Designing a nanobody against SpoVG

The surface this nanobody covers on the bacterial putative septation protein SpoVG consists of an exposed strand edge and a neighboring helix. The strand offers backbone hydrogen bonds, the helix carries acidic side chains, and hydrophobic residues lie between them.

Target sequence: MEITEVSITPLEESRLKAYVNITFDEVFVIHGLRVIQGNHGMFVSMPARRLPDGSYKDIAHPITNAFRLKIQQVVLDAYKEIISENTLEKTEDQKQENVAVQ

Starting nanobody: QVQLQESGGGLVQPGGSLRLSCAASGSDVKFNFMGWYRQAPGKQRELVAAIYKNNIKLYADSVKGRFTISRDNAKNTVYLQMNSLKPEDTAVYYCTARGSDSRYRYWGQGTQVTVSS

The predicted pose of the binder on its target:
Amino acid sequence: MEITEVSITPLEESRLKAYVNITFDEVFVIHGLRVIQGNHGMFVSMPARRLPDGSYKDIAHPITNAFRLKIQQVVLDAYKEIISENTLEKTEDQKQENVAVQ
Amino acid sequence: QVQLQESGGGLVQPGGSLRLSCAASGSDVKFNFMGWYRQAPGKQRELVAAIYKNNIKLYADSVKGRFTISRDNAKNTVYLQMNSLKPEDTAVYYCTARGSDSRYRYWGQGTQVTVSS
């Protein structure tokens, strides 16, 4: 199962940073993922519904830790790419000059 | 010296279509990211679409379903098929590419897309 497409809508909020949709194998899309700013860094939350007792249950989720980490890595890399164009976030990428020599 | 050259912009009626192309020339640099940003007058530059080396595609939600990004790796060229164009798609469209270590970003000069009602 391969991630083939990501759609990101950035938000200007302190905790909820973006809404995300993911397409798998060009045939199946999951809406309602989110990029969340936590106390120890950003993470990706799965789409969830609120239960009558006030708790939340994921509507869709990976069933292996390896695939959960793959989703998180792909989504967070895409989010950072978008944000780096809207901000000055380029300091850790200074080695590009060695590759693009005239 | 790497240069990005956009083409395919122009004036189109609402509901029409355009196809943008962006070719990279210069050194034989491999890109892990190629894509399109746009900027309307008085607005911030925003992502439109991008494609990663592993063929994962990234879209702004406002264009998903209407725009399609594709890539010809042999030609170092990225394409943006724009269908169902709306007046709010009017902007200068900039091609961008990022090198294999993802630190150096190249930009084209931009091509104007105008959707007049």

All structures here are computed, and every verdict on binding comes from a prediction about the interface, not a measurement. Numbering is sequential along each chain, with no antibody scheme, and residues are the binder's unless marked as the target's.

At the start, K57 and Y59 of CDR2 pair with the target strand, while L58 rests against target V6, I8, A78 and I82. R98 and R105 of CDR3 form salt bridges to the helix. Each round mutates the incumbent, the best design so far.

Q: In round 1, R103P replaces a CDR3 arginine that has no steady target contact. Is predicted binding gained or reduced?

A: Neither; it's about unchanged, and the incumbent stays. Proline finds no steady contact either, although the pose shifts and R105 adds packing and a backbone contact at target E81. Position 103 seems to contribute little.

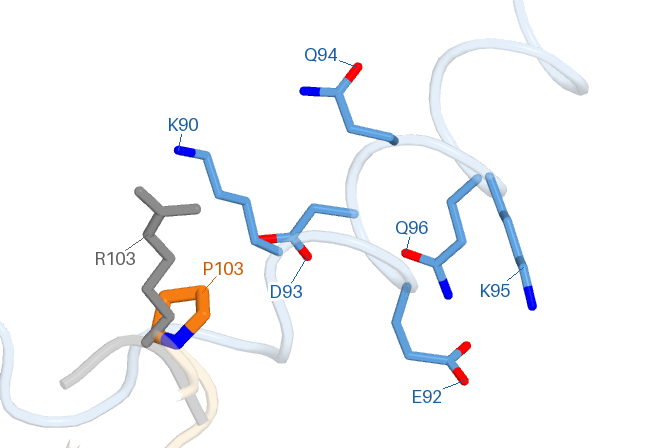
R103P near target K90 and E92 to Q96, with the old side chain gray, the new one orange and target residues blue. In every panel, a dashed line is a polar contact in that particular model; the text goes by what most predictions agree on, which may be fewer bonds.

Q: Round 2 tries S27D/Y59F. S27 in CDR1 has no lasting contact, while Y59 lies against target E5 and pairs with the backbone of target V6. For predicted binding, is this an upgrade or a downgrade?

A: Neither; a sideways move that is not kept. D27 stays unengaged and F59 preserves both contacts, suggesting that the tyrosine hydroxyl is dispensable.

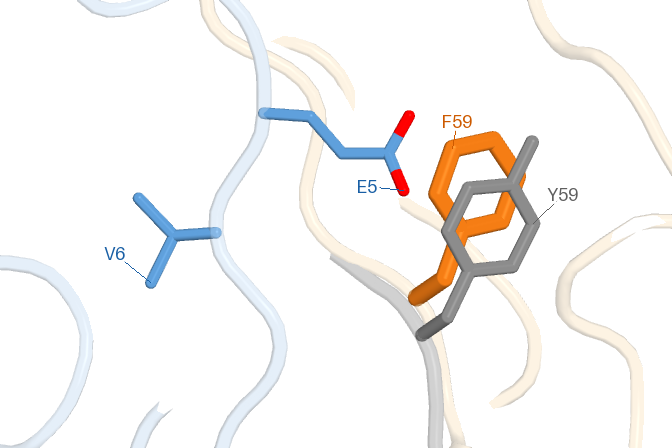
Y59F beside target E5 and V6.

Q: Round 3 brings R98K, at the CDR3 arginine that forms a salt bridge with target E81. Would modelled binding suffer?

A: No, it would actually improve, and this variant becomes the incumbent. Lysine keeps the bridge. As the pose shifts, framework Y37 hydrogen bonds to target E81, and L47 and L58 settle against the same glutamate. The gain may come from this closer seating.

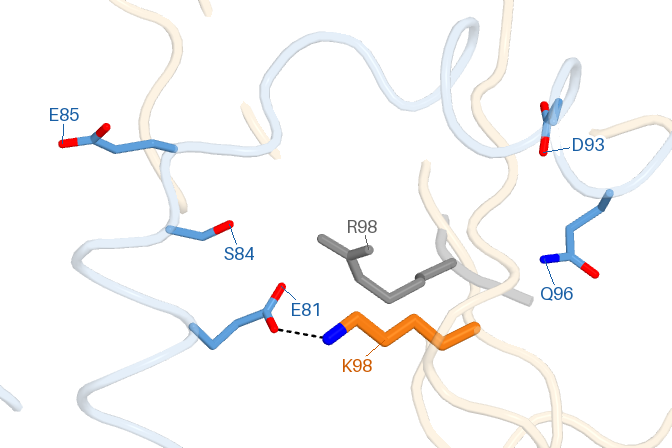
R98K with target E81, S84 and E85.

Q: Round 4 makes I56L in CDR2, where isoleucine touches target I3 and V74. What's the predicted effect on binding?

A: Neutral, so I56 stays. Leucine touches target I3, T4 and E5, and L47 loses contact with target E81. A similar hydrophobic side chain apparently trades one set of contacts for a comparable one.

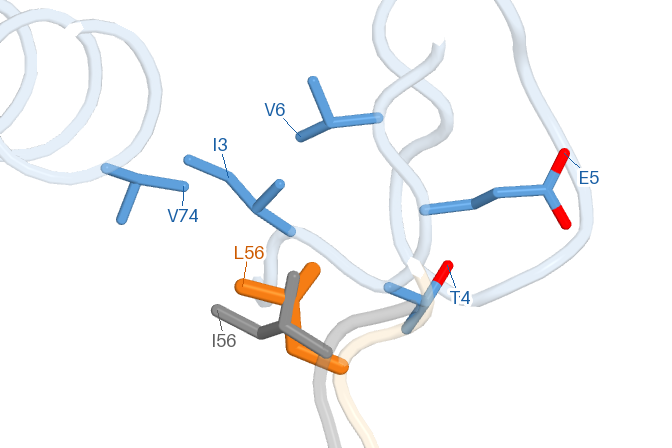
I56L among target I3, T4, E5, V6 and V74.

Q: In round 5, F33H alters the CDR1 ring that leans on target E81. Is computed binding gained or reduced?

A: Greatly reduced, and F33 stays. No reliable pose emerges, so there are no new contacts to inspect. The smaller, more polar histidine may be a poor substitute for phenylalanine's broad packing surface.

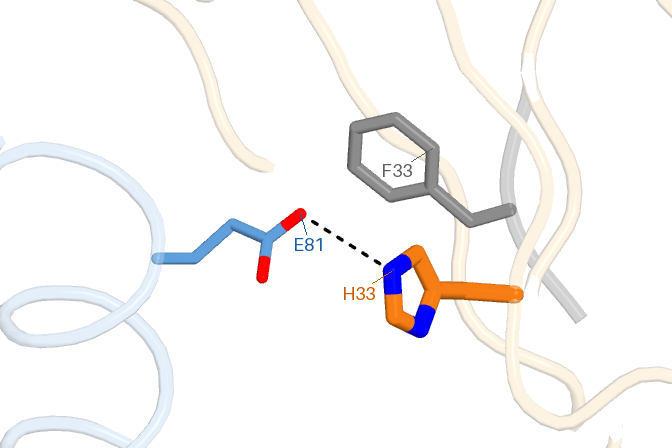
F33H next to target E81.

Q: Round 6 tries Y52R/R105L. Y52 in CDR2 only grazes target D77, A78 and E81, while R105 bridges to target E81. Is the variant a predicted upgrade or downgrade?

A: A large downgrade, and it is dropped. The binder cannot be placed with confidence. Losing the salt bridge, losing the aromatic ring, or both could be responsible; this pair does not separate them.

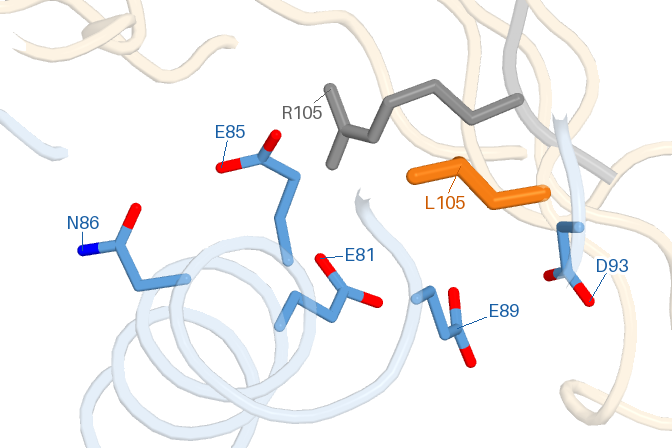
R105L with target E81, E85, N86 and E89.

Q: Round 7 makes K57R, where the lysine's backbone hydrogen bonds with those of target T4 and V6. Would binding be expected to suffer?

A: No, it is predicted to improve, and R57 joins K98 in the incumbent. Arginine keeps the strand pairing and adds salt bridges to target E5 and E26, plausibly through its longer reach. Y59 gains backbone pairing with target I8, and framework D61 meets target T9, while K64 leaves target S7.

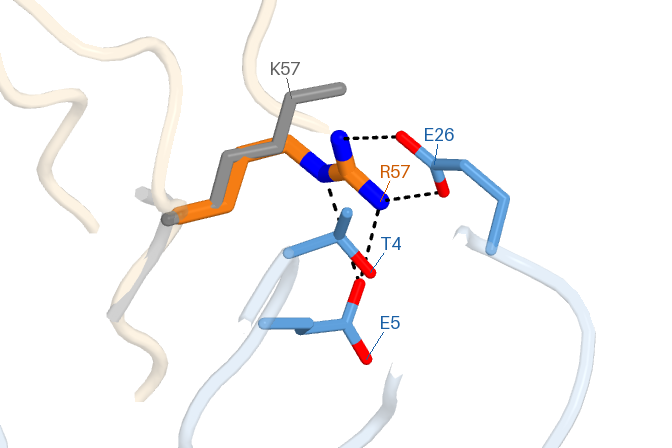
K57R with target T4, E5 and E26.

Q: In round 8, R57G replaces that arginine, with its strand pairing and its bridges to target E5 and E26. What's the effect on modelled binding?

A: Negative, strongly so, and R57 stays. No dependable pose is found. Glycine can still make backbone hydrogen bonds, but it has no side chain, and its flexibility probably makes the paired strand harder to hold.

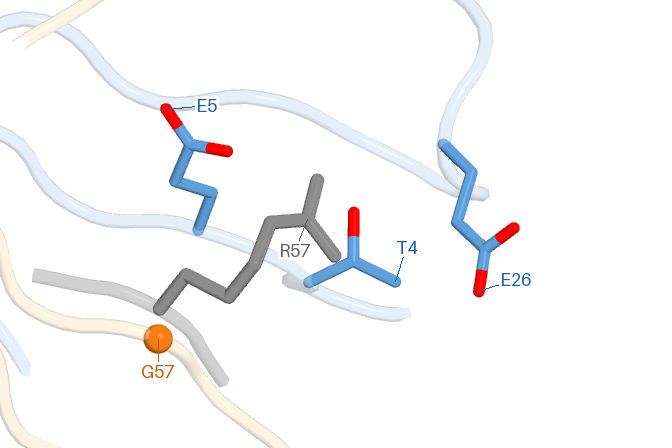
R57G with target T4, E5 and E26.

Q: Round 9 tries I56N/K98G. I56 sits against target I3 and V74, and K98 pairs with target E81. Is predicted binding gained or reduced?

A: Sharply reduced, leaving the incumbent in place. The pose is uncertain. One mutation puts a polar group on a hydrophobic patch and the other removes a complementary charge, so either might explain the loss.

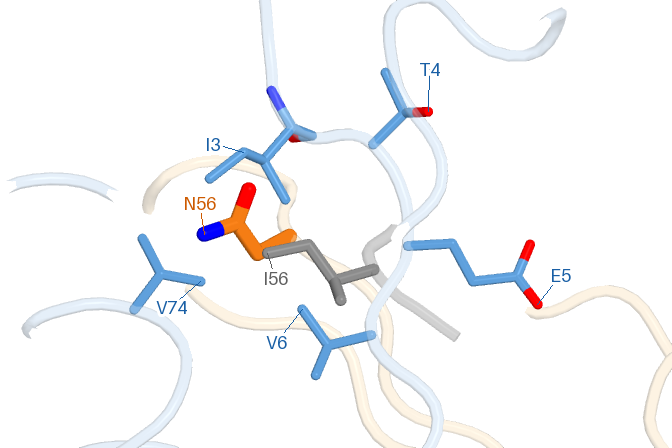
I56N among target I3, T4, E5, V6 and V74.

Q: Round 10 makes R105L alone, at an arginine now bridging target E81 and E89. For computed binding, an upgrade or a downgrade?

A: A downgrade, so R105 stays. Leucine rests on target E85 and Y104 reaches target T91, but the bridges vanish, as does the hydrogen bond from Y37 to target E81. Packing seems unable to replace charge here. The loss is milder than in round 6, hinting that Y52R did harm there, although the incumbents differ.

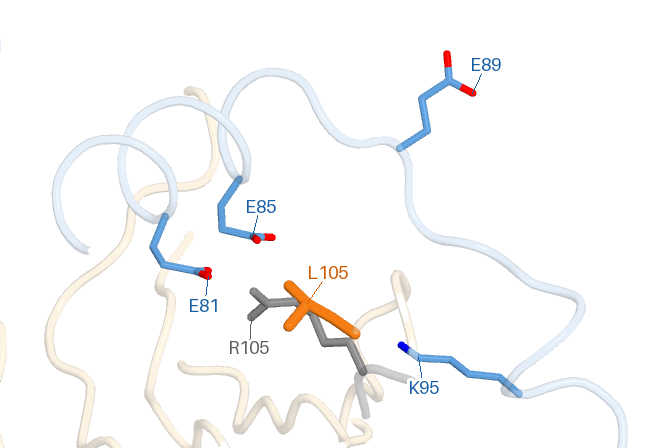
R105L with target E81, E85, E89 and K95.

Q: Round 11 brings K98R/Y106F, both in CDR3. K98 bridges to target E81, and Y106 has no regular target partner. Would predicted binding suffer?

A: No, it would improve, and both mutations are carried forward alongside R57. In a shifted pose, R98 bridges target D77 and E81, while F106 remains unengaged. Y52 gains packing and a hydrogen bond with target D77, and Y37 meets target T87; the round 7 contacts with target I8 and T9 disappear. The added bridge may help, but lysine beat arginine in round 3, so context or Y106F may matter too.

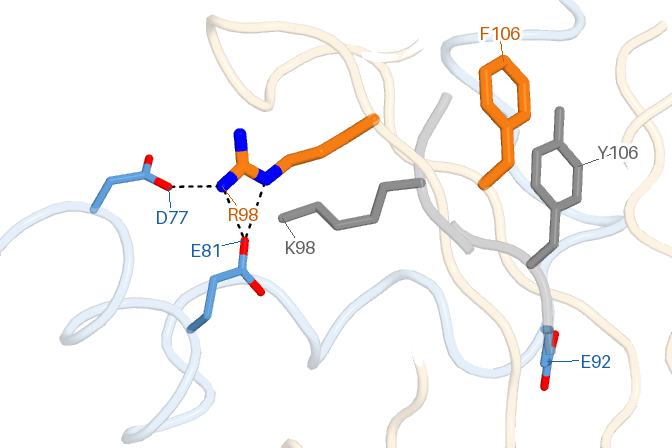
K98R/Y106F with target D77, E81 and E92.

Q: Round 12 tries F33R/R57K. F33 lies against target E81, while R57 pairs with the target strand and bridges to target E26. What's the expected effect on binding?

A: Negative, by a wide margin, and the incumbent stands. There is no trustworthy pose to read. Given F33H, losing phenylalanine is a reasonable suspect, even with a positive replacement near a glutamate, but R57K may share the blame.

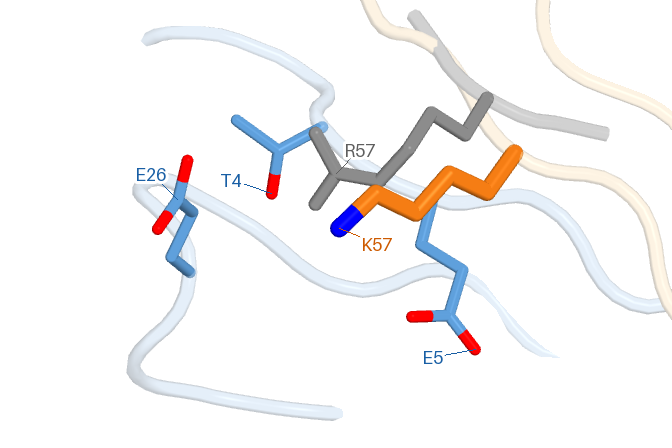
R57K with target T4, E5 and E26.

Q: Round 13 makes L58W/Y59N. L58 nestles among target V6, A78 and I82, and Y59 touches target E5 while pairing with target V6. Is modelled binding gained or reduced?

A: Heavily reduced, and neither mutation is kept. The binder has no convincing placement. Tryptophan may be too bulky for the space between strand and helix, and asparagine is generally a poor strand former, but their effects are not isolated.

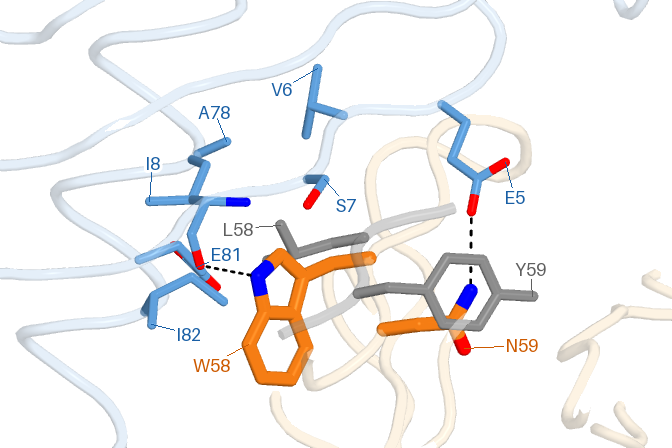
L58W/Y59N with target E5, V6, I8, A78 and I82.

Q: Round 14 tries Y59K/R105N. Y59 has those same contacts with target E5 and V6, and R105 bridges to target E81. Is this a predicted upgrade or downgrade?

A: A steep downgrade, and it is discarded. K59 keeps the old contacts and adds a salt bridge to target E5, but N105 only brushes target E85. The pose shifts: R57 meets target E5 and D61 bonds to target N21, while Y37 loses target E81 and T87, and framework R45 loses target S84. Gains along the strand apparently fail to offset losses around the helix.

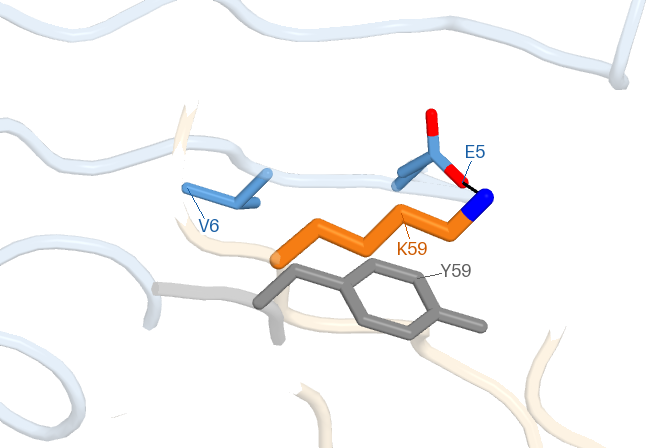
Y59K beside target E5 and V6.

Q: Round 15 makes R98M, at the arginine bridging target D77 and E81. Would computed binding suffer?

A: Yes, badly, so R98 stays. Methionine hardly reaches target E81. As the pose moves, L58 meets that glutamate, but Y52 loses target D77 and R45 loses target S84. Since methionine is long but neutral, positive charge is probably what this position needs.

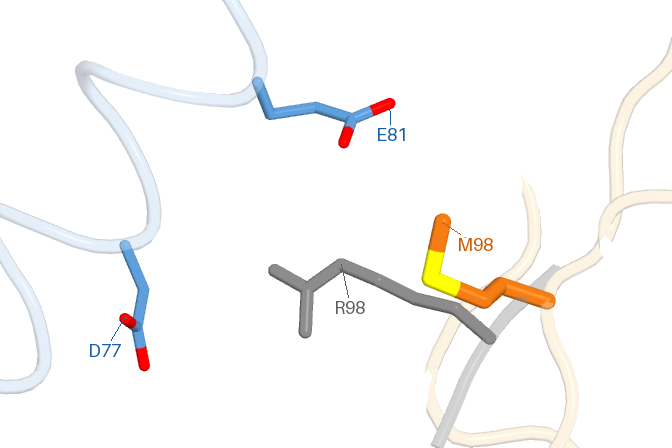
R98M with target D77 and E81.

Q: In round 16, R105Q replaces the other arginine that bridges to target E81. What's the predicted effect on binding?

A: Negative, and severely so; R105 stays. In a shifted pose, glutamine merely skims target L88 and target N98. Y59 regains pairing with target I8, but Y37 loses its hold on target E81 and T87. As with leucine and asparagine, the missing charge is the likely problem.

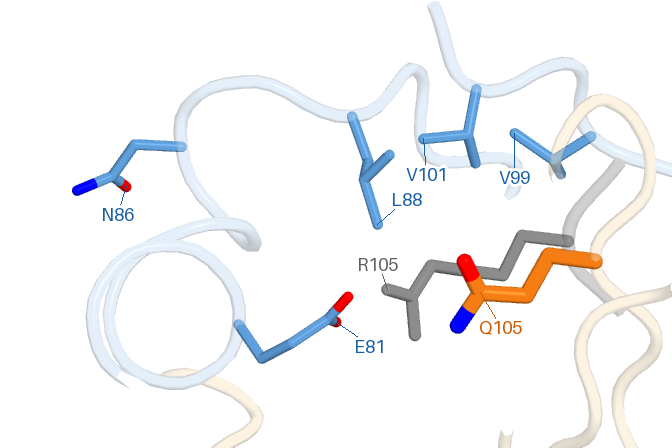
R105Q with target E81, N86 and L88.

Q: Round 17 tries Y52Q/R57F. Y52 lies against target D77 and hydrogen bonds to it and to the backbone of target A78. R57 pairs with the strand and bridges to target E26. Is predicted binding gained or reduced?

A: Much reduced, and the incumbent remains. Q52 only rests on target A78, while F57 keeps the pairing and touches target E5 but loses the bridge. The pose shifts, D61 and R105 gain hydrogen bonds, and Y37 and R45 lose contacts. The lost polar interactions may explain the drop, though neither mutation can be singled out.

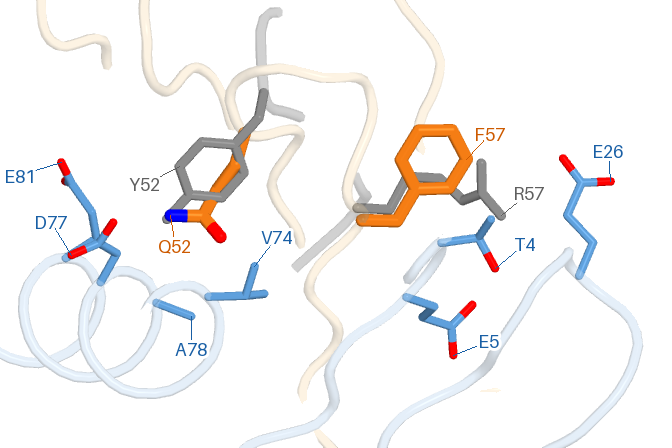
Y52Q/R57F with target E5, E26, D77 and A78.

Q: Round 18 makes R57K/Y59V. R57 pairs with target T4 and V6 and bridges to target E26; Y59 touches target E5 and pairs with target V6. For modelled binding, is this an upgrade or a downgrade?

A: An upgrade, and it becomes the incumbent. The pose is different, yet both positions keep their backbone pairing and both side chains lie against target E5. The bridge to target E26 is gone. Valine's preference for strands may help, but these contacts do not explain the gain or assign it to either mutation.

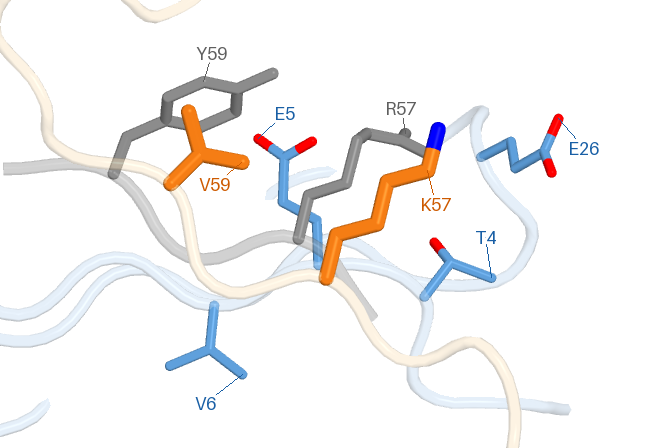
R57K/Y59V with target T4, E5, V6 and E26.

That incumbent is the best design overall: QVQLQESGGGLVQPGGSLRLSCAASGSDVKFNFMGWYRQAPGKQRELVAAIYKNNIKLVADSVKGRFTISRDNAKNTVYLQMNSLKPEDTAVYYCTARGSDSRYRFWGQGTQVTVSS

Its predicted binding is far better than that of the starting nanobody, and its modelled interface is confident. Because positions 57 and 98 have returned to their original residues, it differs from the start only by Y59V/Y106F.

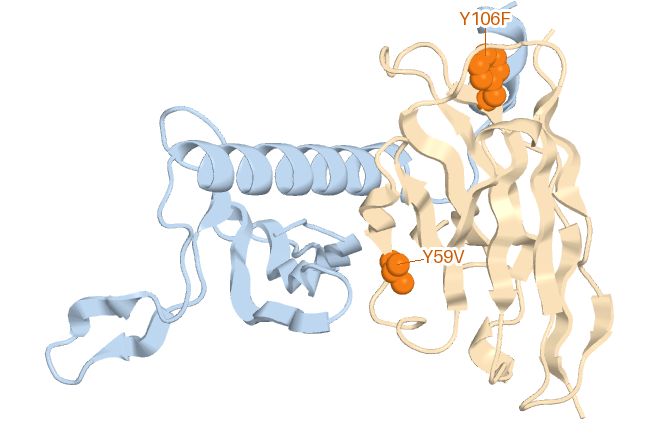
The final complex, with the target pale blue, the binder pale orange and side chains that differ from the start as orange spheres.

Along the target's acidic helix, the predictions favor positive charge at binder positions 98 and 105. In the best design, R98 bridges target D77 and E81, and R105 bridges target E81 and E85. Lysine also serves at 98, whereas every variant with a neutral residue at either position fares worse. Nearby, the predictions favor keeping F33 against target E81 and Y52 hydrogen bonded to target D77, although Y52 is only ever changed in pairs. Framework Y37, Q39, Q44, R45 and L47 cover the helix end and the following loop, and K64 bridges to target E5, but none of these is tested by mutation.

Along the target strand, the predictions favor a CDR2 that holds its backbone pairing with target T4 and V6. That means lysine or arginine at 57, isoleucine or leucine at 56, leucine at 58 facing the hydrophobic patch, and a strand-friendly residue such as valine, tyrosine or phenylalanine at 59. They argue against glycine at 57, replacing F33 and neutralizing 98 or 105, and, less certainly, against a polar residue at 56 or a bulky one at 58.